Student: The target is small ribosomal subunit protein uS8c from Mesangiospermae: MRAPEAANTPLRLVTKGLGLYGKVTMVRVSVLNDALKSMYNAEKRGKRQVMIRPSSKVIIKFLMVMQKHGYIGEFEYVDDHRSGKIVVELNGRLNKCGVISPRFDVGVKEIEGWTARLLPSRQFGYIVLTTSAGIMDHEEARRKNVGGKVLGFFY

The starting minibinder is: MEEVVEFFVEALAEAYGLSEDTQSKLREKFSEFLEKSGGEPLGPLVFEVNGLDVIIIVRKGTAYVQAMLLDDPDSEMVLIEYDLTHQ

Tutor: Every structure and effect discussed here is computed, and none is measured.

Student: What does p.Ile57Arg/p.Tyr64Phe/p.Met68Lys do to the binder?

Tutor: It is predicted to impair binding severely, and the variant cannot be placed reliably on the target. In the parent, Ile57 rests against target Phe104 and Trp114, Tyr64 against Phe104, and Met68 against Asn33 and Lys37. Arginine in an aromatic patch and lysine beside a lysine are both plausible problems, but their effects cannot be separated.

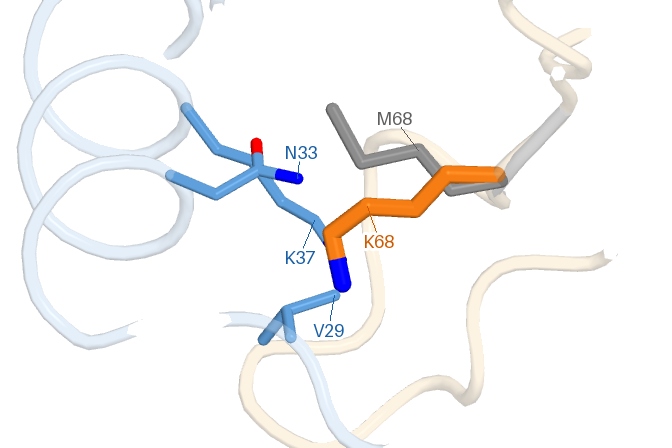
Position 68 with p.Met68Lys, laid onto the parent's pose near target Val29, Asn33 and Lys37, with the old side chain gray, the new one orange and target residues blue. Each close-up shows one of several predicted models, with close polar atoms joined by dashes; only those that persist from model to model count as bonds in the text.

Student: How about p.Tyr82Trp?

Tutor: It ranks about the same, so the parent stays. Both rings lie against target Tyr21 and Gly22. The larger indole also reaches Leu18, with no evident benefit.

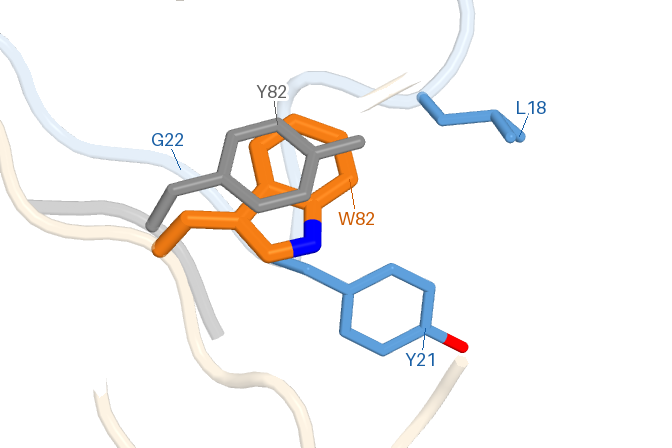
The p.Tyr82Trp substitution beside target Leu18, Tyr21 and Gly22.

Student: And p.Ser75Ala?

Tutor: Little change is expected, and it is not kept. This loop serine only grazes target Val29 and Lys37, and alanine still brushes Val29, so the hydroxyl seems dispensable.

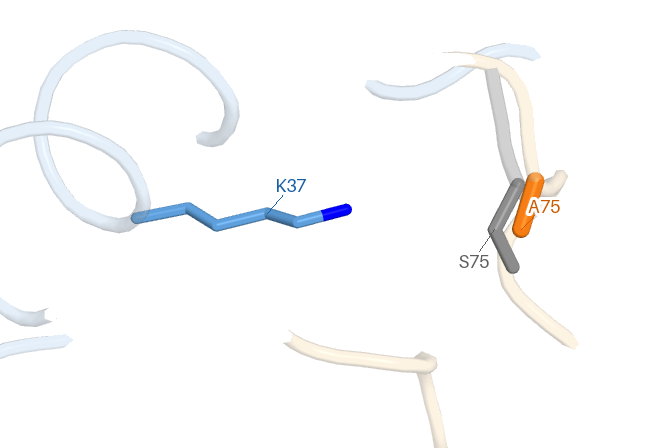
The p.Ser75Ala substitution near target Lys37.

Student: What happens with p.Glu14Tyr/p.Gln66Tyr/p.Met68Thr?

Tutor: That is expected to hurt badly. Gln66, on the binder's third strand, hydrogen-bonds to the backbone of target Val99 and Ser101. Tyrosine leans on those residues instead and bonds to Asn33. Thr68 bonds to target Lys37, and Tyr14 meets target Pro10. The new contacts may be poor compensation for the backbone bonds, though no substitution is isolated here.

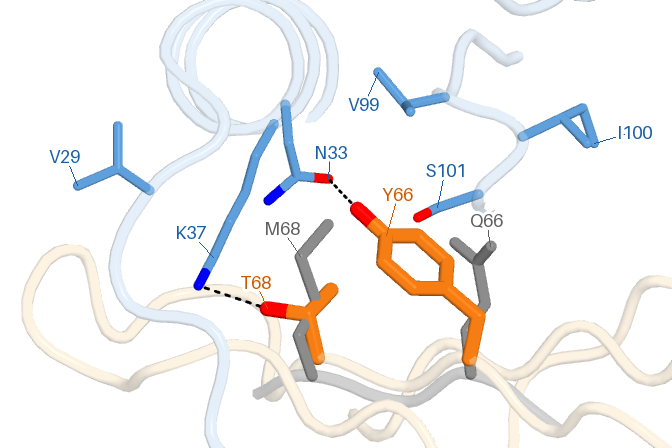
The p.Gln66Tyr/p.Met68Thr substitutions among target Val29, Asn33, Lys37, Val99, Ile100 and Ser101.

Student: What about p.Glu10Arg/p.Glu14Asp/p.Leu69Met?

Tutor: This variant ranks worse. On the binder's first helix, Glu10 lies against target Val14 and Glu14 skims Arg12 and Val14, whereas neither replacement holds a steady contact. Met69 keeps the backbone bond to target Lys37. Elsewhere, binder Val46 and Ile57 lose target Phe153 and Trp114, respectively, which may contribute.

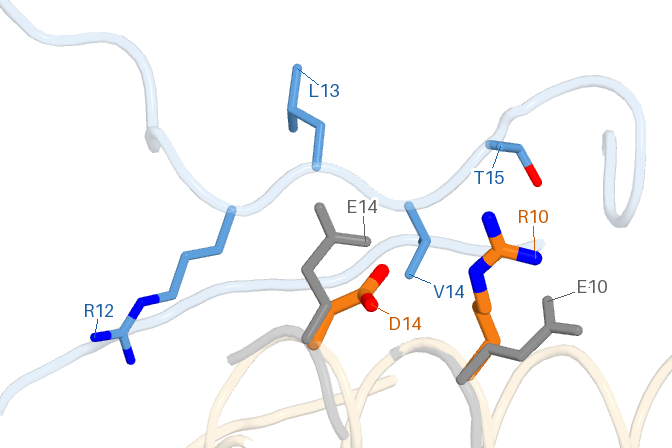
The p.Glu10Arg/p.Glu14Asp substitutions near target Arg12, Leu13, Val14 and Thr15.

Student: How does p.Ser75Ala/p.Met77Phe/p.His86Ser fare?

Tutor: It is predicted to impair binding. Phe77 preserves the backbone pairing with target Val27 and adds contact with Ser101, but binder Leu79 slips off Val27. Ser86 still touches target Tyr21, with far less surface to offer than histidine. Since p.Ser75Ala alone is neutral, suspicion falls on the other substitutions or the combination.

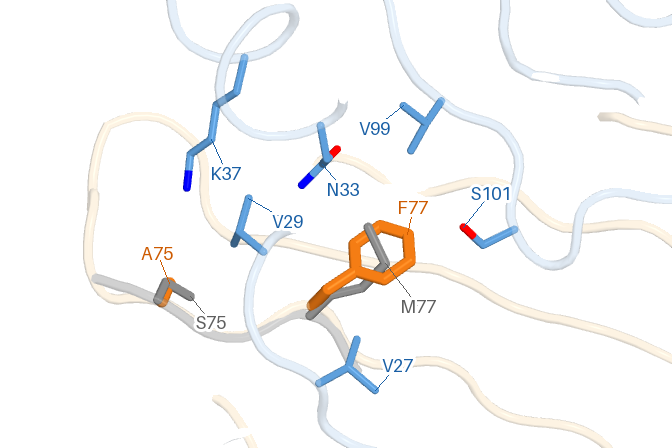
The p.Ser75Ala/p.Met77Phe substitutions with target Val27, Val29, Asn33, Lys37, Val99 and Ser101.

Student: And p.Tyr64Ala/p.Met68Tyr/p.Asp71Ala?

Tutor: It ranks far worse. Ala64 gives up the ring packing against target Phe104, and Ala71 gives up the salt bridge to Arg45. Tyr68 stays against target Lys37 and hydrogen-bonds to Asn33, while binder Arg59 loses its bond to the Asp105 backbone. Stripping both aromatic and charged contacts probably outweighs any gain.

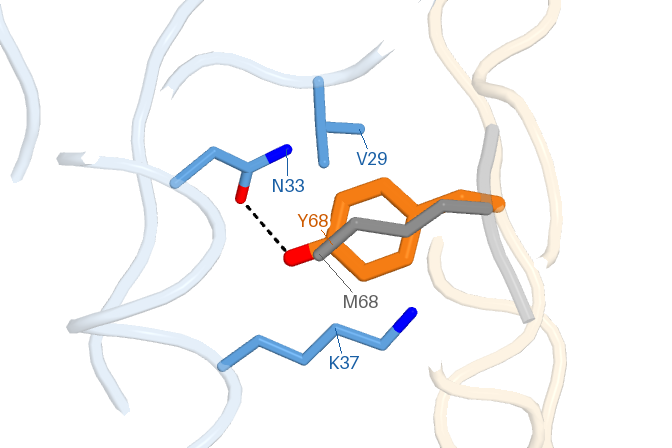
The p.Met68Tyr substitution beside target Val29, Asn33 and Lys37.

Student: What does p.Gln66Met do alone?

Tutor: It is predicted to impair binding sharply. Methionine is similar in size and settles against target Ile100 and Ser101, but it has no amide to bond with the backbone of Val99 and Ser101. Binder Glu76 and Leu79 also leave target Val27. I infer that this site needs a polar partner, which fits the earlier variant containing Tyr66.

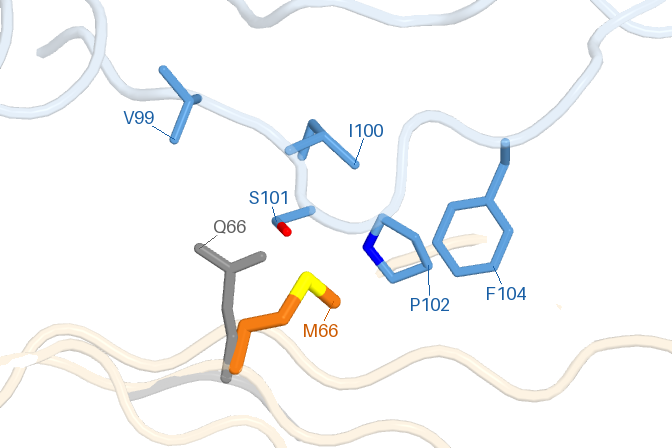
The p.Gln66Met substitution among target Val99, Ile100, Ser101, Pro102 and Phe104.

Student: What about p.Phe7Asp?

Tutor: The ranking is essentially unchanged, so the parent remains. Phe7, on the first helix, covers target Thr15, Leu18, Gly22 and Val24, while aspartate touches Gly17 and Leu18. New salt bridges, from binder Glu14 to target Lys16 and binder Glu48 to target Lys44, might offset the missing ring.

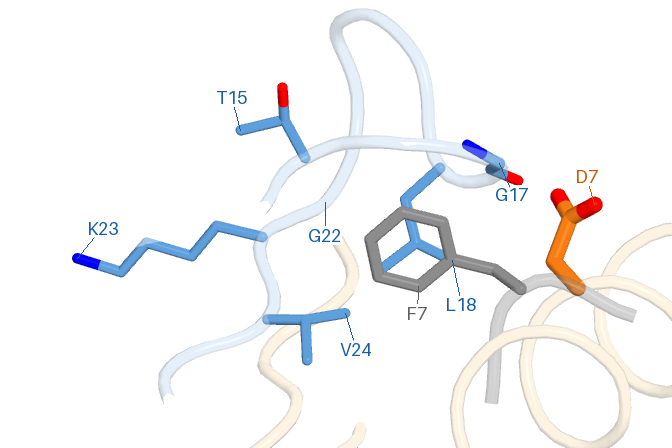
The p.Phe7Asp substitution with target Thr15, Gly17, Leu18, Gly22, Lys23 and Val24.

Student: How does p.Glu76Gly/p.Val78Leu/p.Tyr82Trp do?

Tutor: It is predicted to improve binding and becomes the parent. On the binder's fourth strand, Val78 touches target Met26, and the longer leucine spans Val24 as well. Binder Tyr16 takes over from Ala15 against Met26. Gly76 largely gives up glutamate's contact with target Val27, and Trp82 stays on Tyr21 and Gly22. Fuller hydrophobic packing is a plausible explanation, but glycine's flexibility could also matter, and tryptophan alone makes no difference.

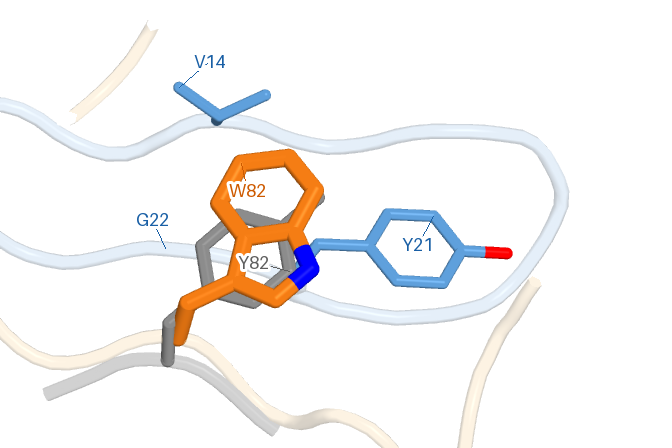
The p.Tyr82Trp substitution with target Val14, Tyr21 and Gly22.

Student: What follows from p.Glu14Val/p.Tyr16Arg/p.Glu48Leu?

Tutor: It is expected to hurt greatly. In this parent, Glu14 forms a salt bridge with target Arg12, and Glu48, on the first strand, bonds to Tyr40 and pairs with Lys96. Neither hydrophobic replacement finds a lasting partner, and Arg16 hardly reaches target Met26. Removing acids that face basic residues is a likely part of the cost.

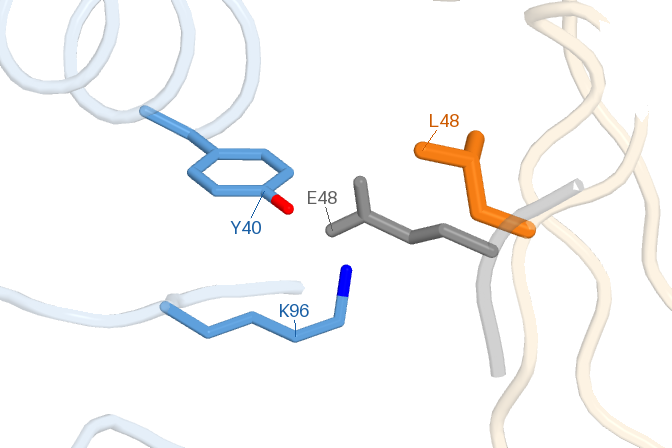
The p.Glu48Leu substitution near target Tyr40 and Lys96.

Student: And p.Phe7Leu/p.Leu78Gln/p.Glu81Tyr?

Tutor: That ranks much worse. Leu7 touches target Leu13 in place of Val14, Gly22 and Val24. Polar Gln78 keeps target Met26 but loses Val24, as does binder Ala11. Tyr81 retains the backbone pairing with target Lys23 and lies against it, without glutamate's complementary charge. Because aspartate is tolerated at position 7 in the earlier parent, losing that ring is unlikely to explain everything.

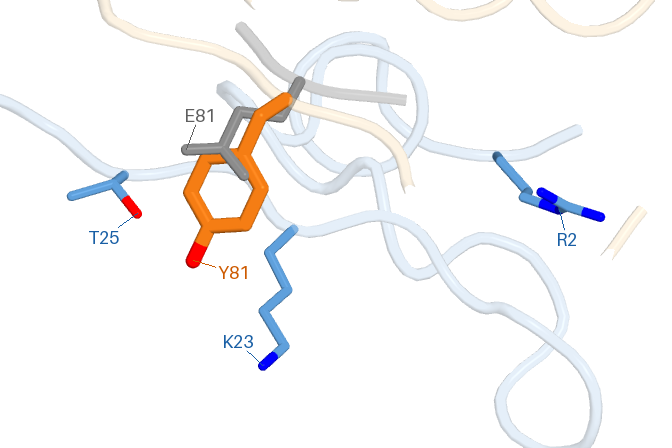
The p.Glu81Tyr substitution beside target Arg2, Lys23 and Thr25.

Student: What is the effect of p.Pro44Ile?

Tutor: It is expected to help, and is carried forward as the new parent. Pro44, on the first strand, sits against Trp114 and Leu118 of a target helix. Isoleucine keeps both and reaches Arg117. Nearby, binder Leu42 now nestles against Trp114 and Arg117 and bonds to Arg117 through its backbone. A branched, strand-favoring residue probably seats this edge better than proline.

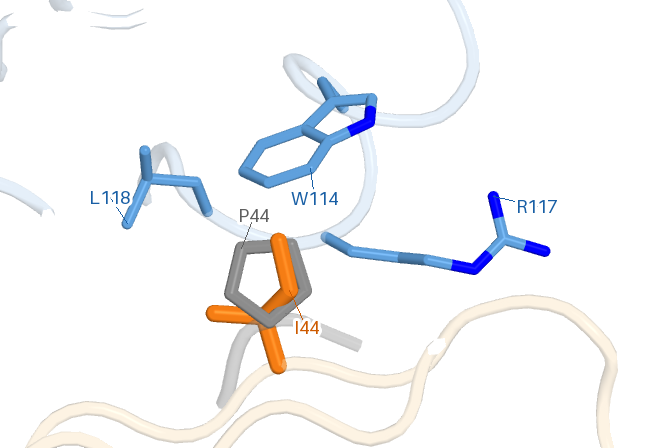
The p.Pro44Ile substitution with target Trp114, Arg117 and Leu118.

Student: How about p.Phe7Tyr/p.Glu48Leu/p.Asp71Gln?

Tutor: It ranks far worse, and no dependable bound arrangement emerges. The parent's Glu48 pairs with target Lys44 and Lys96, and Asp71 with Arg45, so the variant removes charges facing a basic surface. It also adds a hydroxyl to the ring lying on target Val14, Gly22 and Val24. Both variants containing Leu48 fare badly, but neither isolates it.

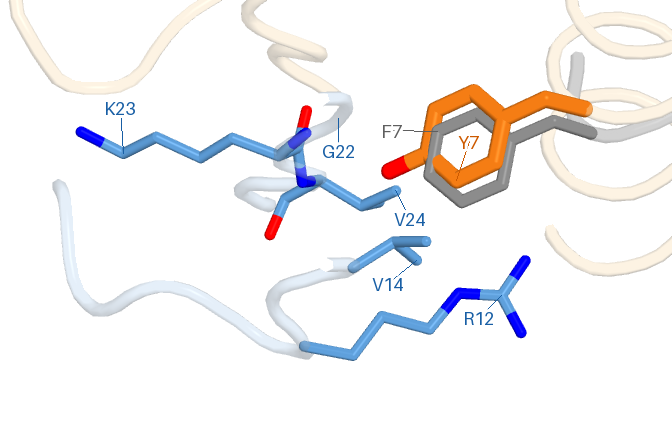
The p.Phe7Tyr substitution, laid onto the parent's pose near target Arg12, Val14, Gly22, Lys23 and Val24.

Student: And p.Glu3Trp?

Tutor: No real change is predicted, so it is not adopted. On the first helix, a salt bridge to target Lys16 is traded for packing against Leu18, and binder Glu14 loses target Arg12. The gain and losses may simply cancel.

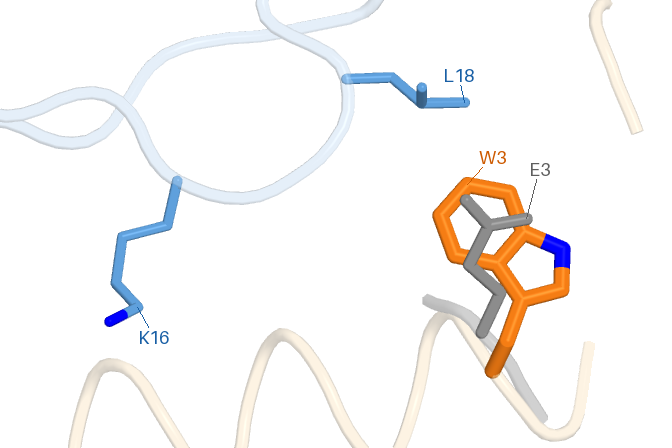
The p.Glu3Trp substitution near target Lys16 and Leu18.

Student: What about p.Gln66Phe/p.Leu70Phe/p.Asp71Glu?

Tutor: It is predicted to impair binding heavily. Phe66 touches target Ser101 but cannot make glutamine's backbone bonds. In the loop, Phe70 shifts from target Lys37 toward Lys44 while keeping Tyr40 and its backbone bond to Asn41. Glu71 retains the charge yet loses target Arg45, suggesting that length matters too. The result fits the other replacements of Gln66, though the blame may be shared.

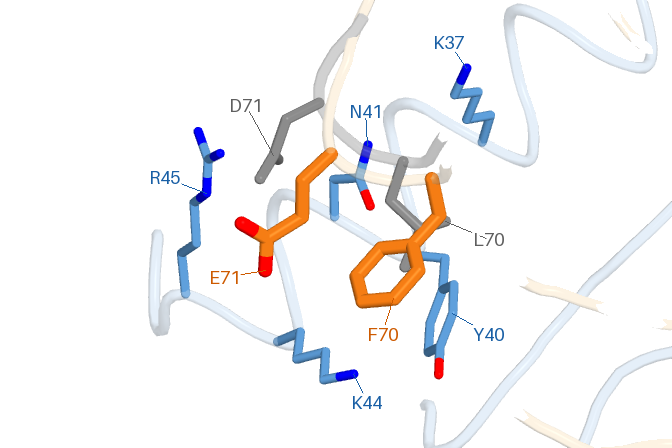
The p.Leu70Phe/p.Asp71Glu substitutions with target Lys37, Tyr40, Asn41, Lys44 and Arg45.

Student: Which design comes out best?

Tutor: The one carrying p.Pro44Ile/p.Glu76Gly/p.Val78Leu/p.Tyr82Trp ranks far better than the start, with a confidently predicted interface. Its sequence is: MEEVVEFFVEALAEAYGLSEDTQSKLREKFSEFLEKSGGEPLGILVFEVNGLDVIIIVRKGTAYVQAMLLDDPDSGMLLIEWDLTHQ

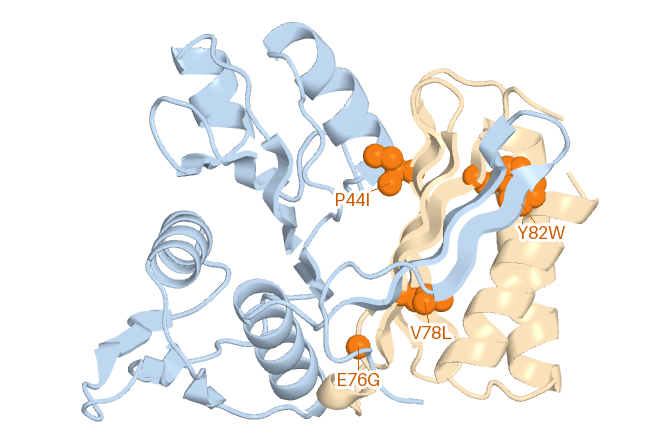
The whole final complex, with the target pale blue, the binder pale orange and side chains that differ from the start as orange spheres.

Student: So what does this target want from a binder?

Tutor: The predictions favor a strand that pairs, through binder positions 77, 79, 81 and 83, with the backbone of target Val27, Thr25, Lys23 and Tyr21. Alongside it, the best design has leucine at 78 covering target Val24 and Met26, and a ring at 82, where tyrosine and tryptophan do about equally well.

They also favor hydrophobic side chains along the target's other nonpolar surface: Ile44 and Leu42 against Trp114 and Arg117, Ile57 and Tyr64 against Phe104, and Val46 and Ile55 against Phe153. Among these, only the gain from Ile44 is shown by a single substitution.

The clearest polar preference is glutamine at 66, bonding to the backbone of target Val99 and Ser101. Acids facing the basic patch also appear favored, with Glu48 at target Lys44 and Lys96 and Asp71 at Arg45, although that evidence comes from combined substitutions. Binder positions 3, 7 and 75 each tolerate a change.

The predictions argue against hydrophobic or aromatic residues at 66 and, less firmly, against removing those acids or putting charged or polar groups at 57 and 78. Extra bulk alone, as at 3 and 82, brings no predicted gain.